# Editing a minibinder against the transcription regulator PadR

The target is the transcription regulator PadR from Actinomycetes.

Target sequence: MARSSGFDSGNLSDAAVHILLALTKPRHGYAVMQFLHDASHGHIDIGPASLYTTLKKLTAASLITEVDTEENRRIYHITPHGHEVLTANLERRRQLIAMADSILETS

Starting binder: MSADELYDKAERDWEDFAKKFDALDEAIDNGESREEVMRLRRALDEARIISRQSVVEMFAKKREDDEAALQ

Every structure and binding outcome here comes from computation rather than experiment.

## Trial 1: F59->R

The F59->R variant is predicted to associate with the target more readily than the starting design. In the binder's second helix, F59 rests against target Q34 and H37. Arginine keeps the H37 contact, hydrogen-bonds to Q34 and forms a salt bridge with target D45, so a long, positive side chain seems to suit this polar patch. This variant becomes the template, the best design so far, on which the next edits are made.

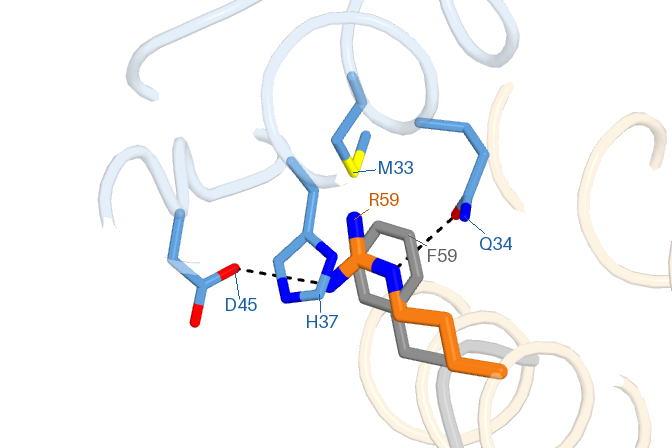
F59->R near target Q34, H37 and D45, with the old side chain gray, the new one orange and target residues blue. These views use one predicted model apiece and draw its polar contacts as dashes; only those that persist from model to model count as bonds in the text.

## Trial 2: Y7->Q, E11->D and E15->D

When it comes to Y7->Q, E11->D and E15->D, all in the first helix, predicted binding gets worse. Q7 adds a hydrogen bond to target Y30, but D11 loses contact with target H28, and D15 loses a hydrogen bond to the backbone of target R74. The shorter acids may lack reach, though no single edit can be blamed. The template stands.

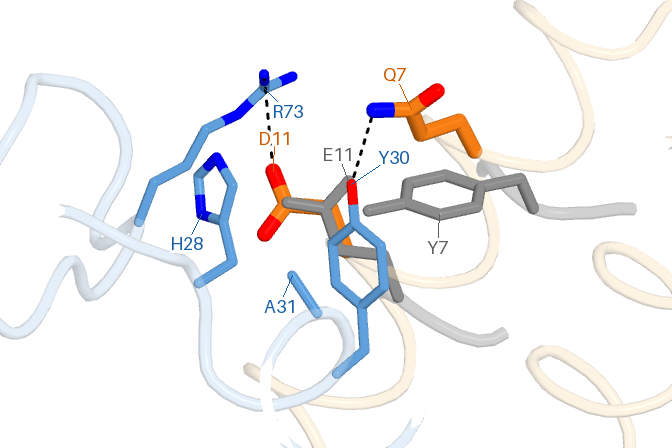
E11->D and Y7->Q beside target H28, Y30 and R73.

## Trial 3: D13->E

Against the target, the D13->E variant is predicted to perform on par with the template. Neither acid makes a lasting target contact from this first-helix position, which probably explains the tie. D13 stays.

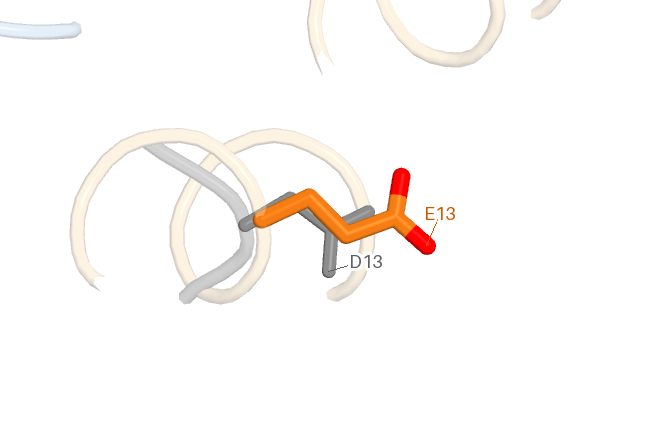
D13->E, with no target residue near enough to show.

## Trial 4: R59->T

The computed verdict on R59->T is weaker binding. Threonine only grazes target Q34, H37 and D38, and appears too short to reproduce arginine's hydrogen bond and salt bridge. The template keeps R59.

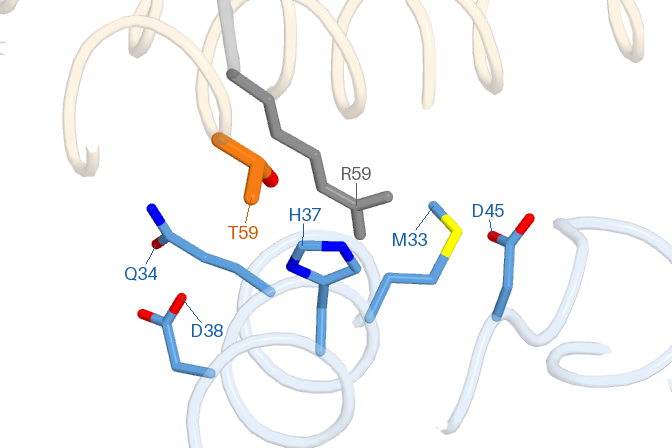
R59->T among target Q34, H37, D38 and D45.

## Trial 5: Y7->F

With Y7->F, the binder is expected to bind less readily than the template. Both rings lie against target Y30, so the contacts do not explain why removing the hydroxyl hurts. Y7 is retained.

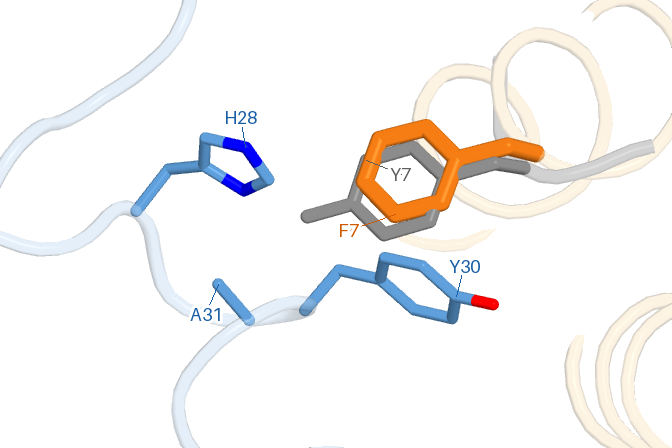
Y7->F next to target H28, Y30 and A31.

## Trial 6: E15->Q

The E15->Q variant is modelled to associate about as readily as the template. Glutamine trades the hydrogen bond to the backbone of target R74 for packing against target R73, suggesting that this bond is replaceable. E15 remains.

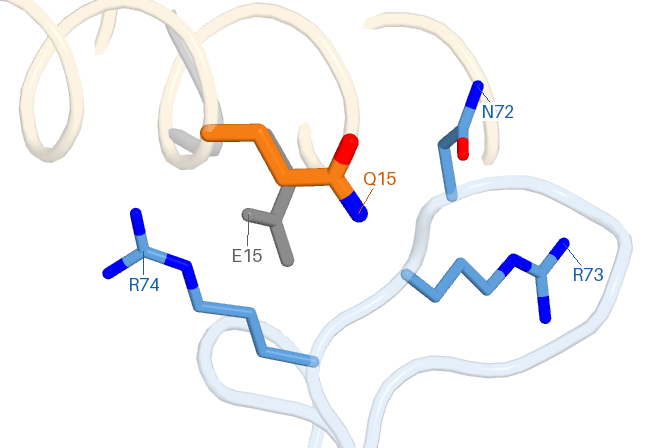
E15->Q alongside target N72, R73 and R74.

## Trial 7: A10->L

For A10->L, predicted binding declines. Either side chain touches target Y30 from the first helix. Elsewhere, binder F17 gains contact with target Y52, while binder V55 and M58 lose target Y30 and Q34, respectively. The bulkier leucine may nudge the second helix away, and it is not kept.

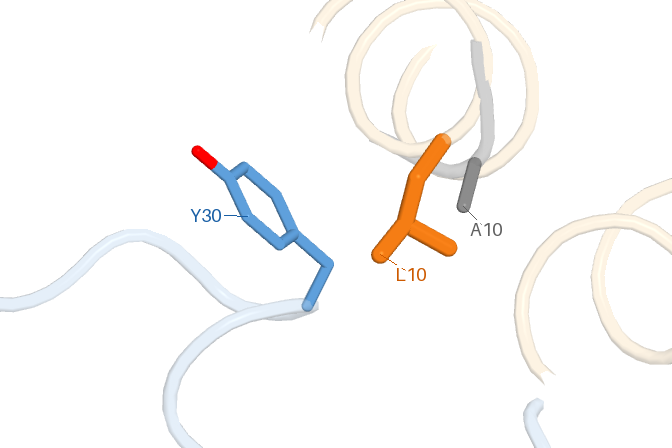
A10->L beside target Y30.

## Trial 8: M58->Y

The M58->Y variant performs better than the template in the predictions. Both side chains meet target Q34 from the second helix, and binder F21 now touches target T53. A broad, rigid ring may cover Q34 better than flexible methionine does. Y58 joins the template.

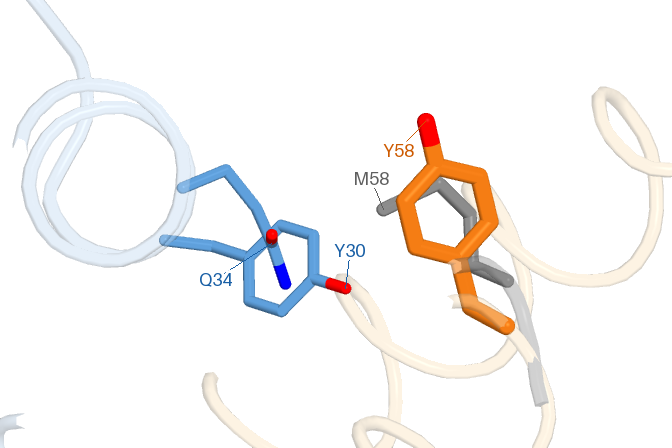
M58->Y near target Y30 and Q34.

## Trial 9: E11->K

The verdict on E11->K is that computed binding holds steady. Lysine gives up a hydrogen bond to target H28 and a salt bridge with target R73, yet still leans on target H28 and Y30. New contacts may compensate: binder W14 reaches target H28 and R74, and binder E15 hydrogen-bonds to that same histidine. The template keeps E11, although its charge appears dispensable.

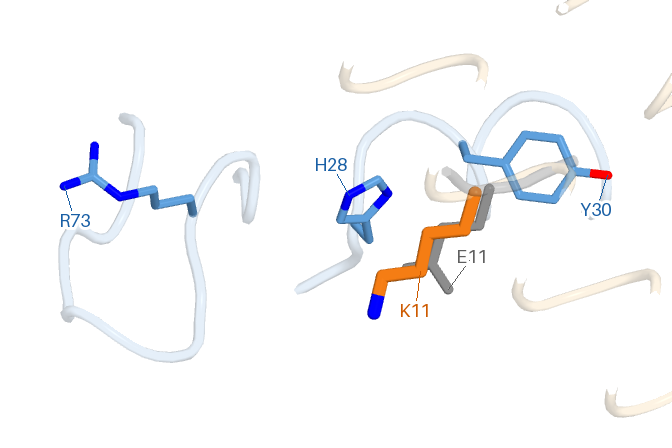
E11->K with target H28, Y30 and R73.

## Trial 10: Y7->I, E11->Y and R52->H

Carrying Y7->I, E11->Y and R52->H, the binder is predicted to bind far less readily. I7 still meets target Y30, but Y11 loses that residue along with the polar bonds to target H28 and R73. In the second helix, H52 scarcely reaches target P48, against which R52 rests. These losses may add up, but their shares are unknown. None of the edits is kept.

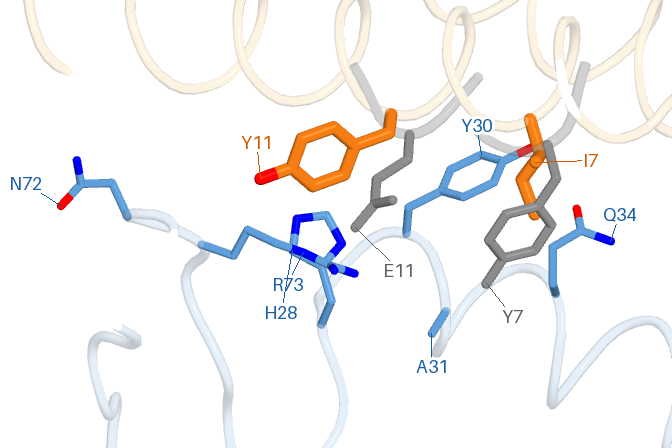
E11->Y and Y7->I near target H28, Y30, Q34 and R73.

## Trial 11: R48->E

The R48->E variant is expected to associate more readily than the template. Both side chains merely brush target P48 and A49 from the second helix, so direct contacts offer no explanation. A longer-range effect of reversing the charge is possible. E48 is carried forward.

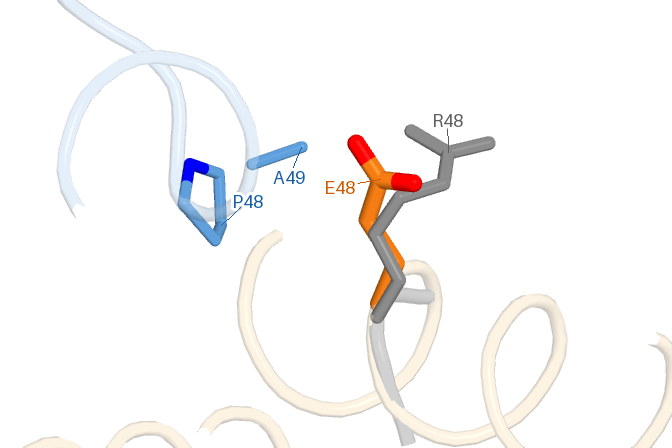
Binder R48->E opposite target P48 and A49.

## Trial 12: F17->Y

With F17->Y, predicted binding stays about where it was. Either ring sits against target P48 and A49 from the first helix, and the added hydroxyl finds no evident partner. The template is unchanged.

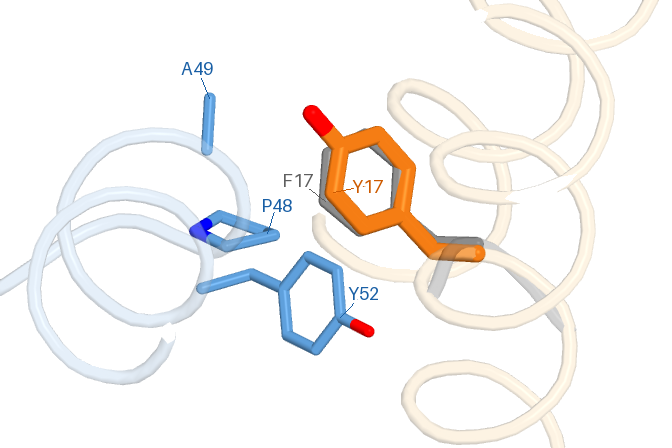
F17->Y beside target P48, A49 and Y52.

## Trial 13: K19->E

The K19->E variant performs about as well as the template in the models. In the first helix, K19 only skims target N72, and glutamate holds no consistent contact. The position seems too peripheral for its charge to matter, and K19 stays.

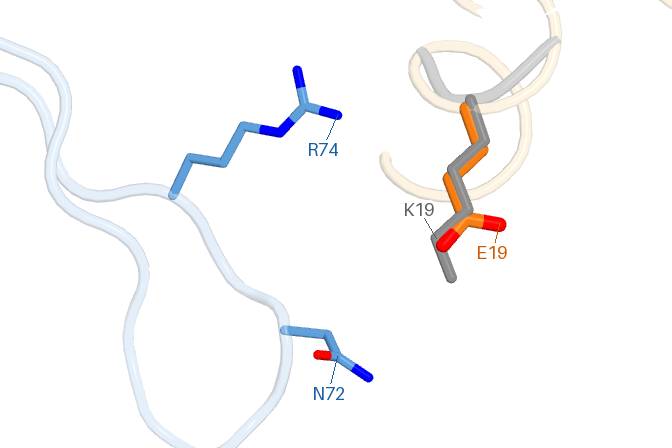
K19->E near target N72 and R74.

## Trial 14: F17->Y, F21->K and S51->F

For F17->Y, F21->K and S51->F together, the computed verdict is improved binding. In the second helix, S51 touches only target P48, whereas F51 spans target Y30, M33 and P48. In the first helix, Y17 keeps target P48 but loses A49, and K21 keeps target Y52 but loses K56. Binder W14 also parts from target L55, and binder D25 loses its salt bridge with target K56.

Phenylalanine covering a hydrophobic patch is a plausible source of the gain, especially as F17->Y alone changes little, but its effect cannot be separated from that of F21->K. All three edits enter the template.

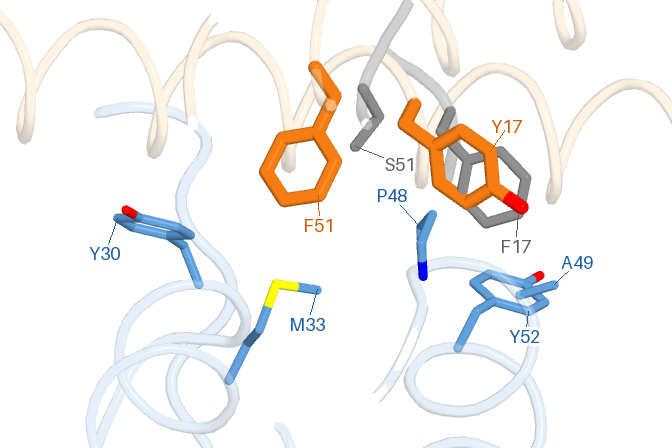
F17->Y and S51->F with target Y30, M33, P48, A49 and Y52.

## Trial 15: R59->S

Given R59->S, the binder is expected to bind less readily. Serine sustains none of arginine's contacts with target Q34, H37 and D45. As with threonine, polarity without reach seems insufficient, and R59 stays.

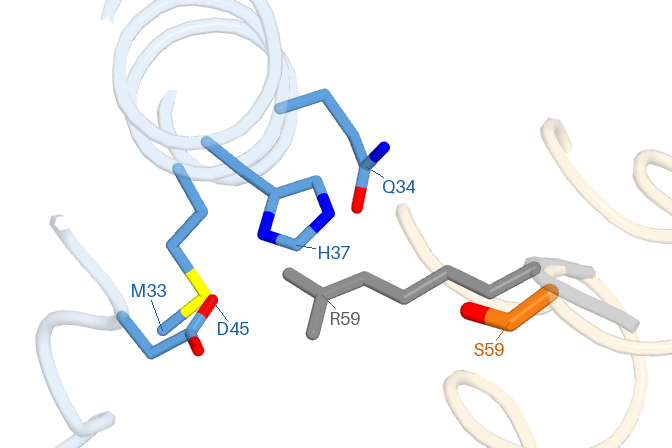
R59->S facing target Q34, H37 and D45.

## Trial 16: Y58->H

The Y58->H variant is predicted to associate about as readily as the template. Histidine keeps target Q34 and adds packing and a hydrogen bond with target Y30, while binder W14 loses its contact with that tyrosine. The changes may cancel out, and Y58 remains.

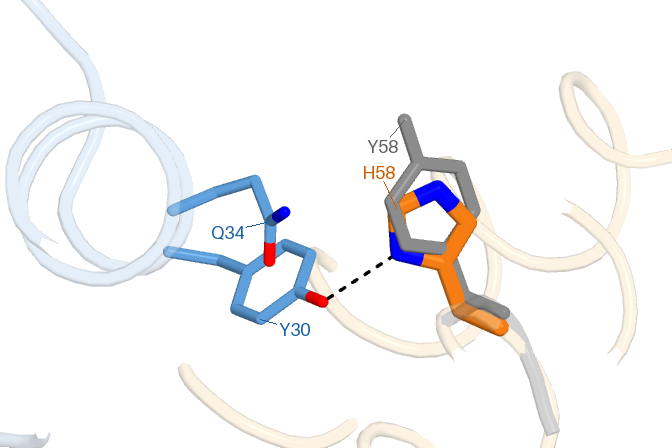
Y58->H next to target Y30 and Q34.

## Trial 17: Y17->I

When it comes to Y17->I, modelled binding gets worse. Isoleucine touches target A49 as well as P48, and binder D25 regains its salt bridge with target K56. However, binder R52, Y58 and R59 lose their links to target P48, Q34 and D45, respectively. Replacing the ring with a branched side chain may shift how the second helix sits. Y17 is retained.

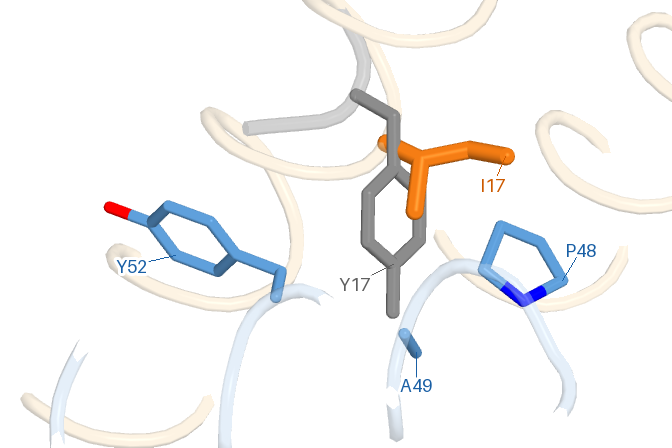
Y17->I near target P48, A49 and Y52.

## Trial 18: E11->W, E15->Q and R59->S

The variant with E11->W, E15->Q and R59->S is predicted to perform far worse than the template. The original residues make polar bonds to target H28, R73, R74, Q34 and D45, but the variant cannot be placed reliably, so its contacts are unknown. R59->S is unfavorable alone, E15->Q is neutral on an earlier template, and E11->W has no separate test. The template stands.

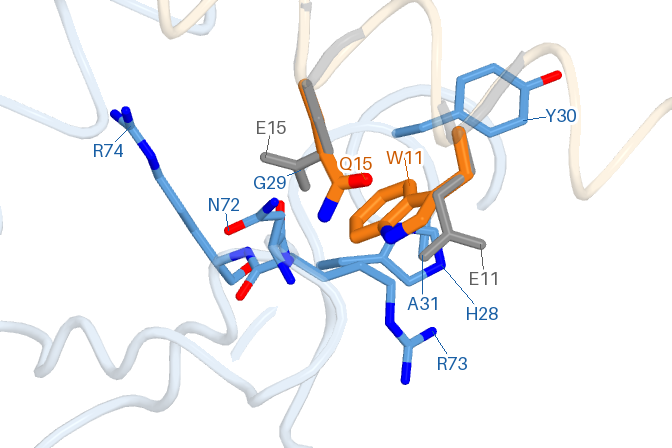
E11->W and E15->Q near target H28, Y30, R73 and R74, with the variant laid onto the template's pose.

## The final design

The best design is the one from trial 14, carrying F17->Y, F21->K, R48->E, S51->F, M58->Y and F59->R. Its predicted binding is far better than that of the starting design, and its interface is modelled with confidence.

Final binder: MSADELYDKAERDWEDYAKKKDALDEAIDNGESREEVMRLRRALDEAEIIFRQSVVEYRAKKREDDEAALQ

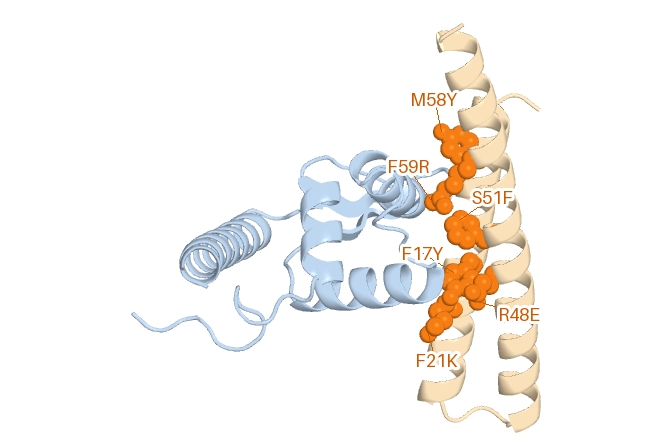
The final complex, with the target pale blue, the binder pale orange and side chains that differ from the start as orange spheres.

## What this target wants from a binder

The predictions favor aromatic side chains over target Y30, M33, P48 and Y52, supplied by binder Y7, W14, Y17 and F51. Tyrosine is preferred to phenylalanine at position 7, while either serves at 17. F51 is supported only in combination with Y17 and K21. Binder W14 and D22 look central, the latter bonding to target Y52, K56 and R74, though neither is varied.

Along the binder's second helix, the models favor arginine at 59 to reach target Q34, H37 and D45, tyrosine or histidine at 58, and glutamate over arginine at 48. Binder positions 11, 13, 15 and 19 each tolerate the single edit tried.

The predictions argue against short side chains at binder position 59, leucine's bulk at 10 and isoleucine at 17. Combined edits that include position 11 also fare poorly, so changes there are best assessed one at a time.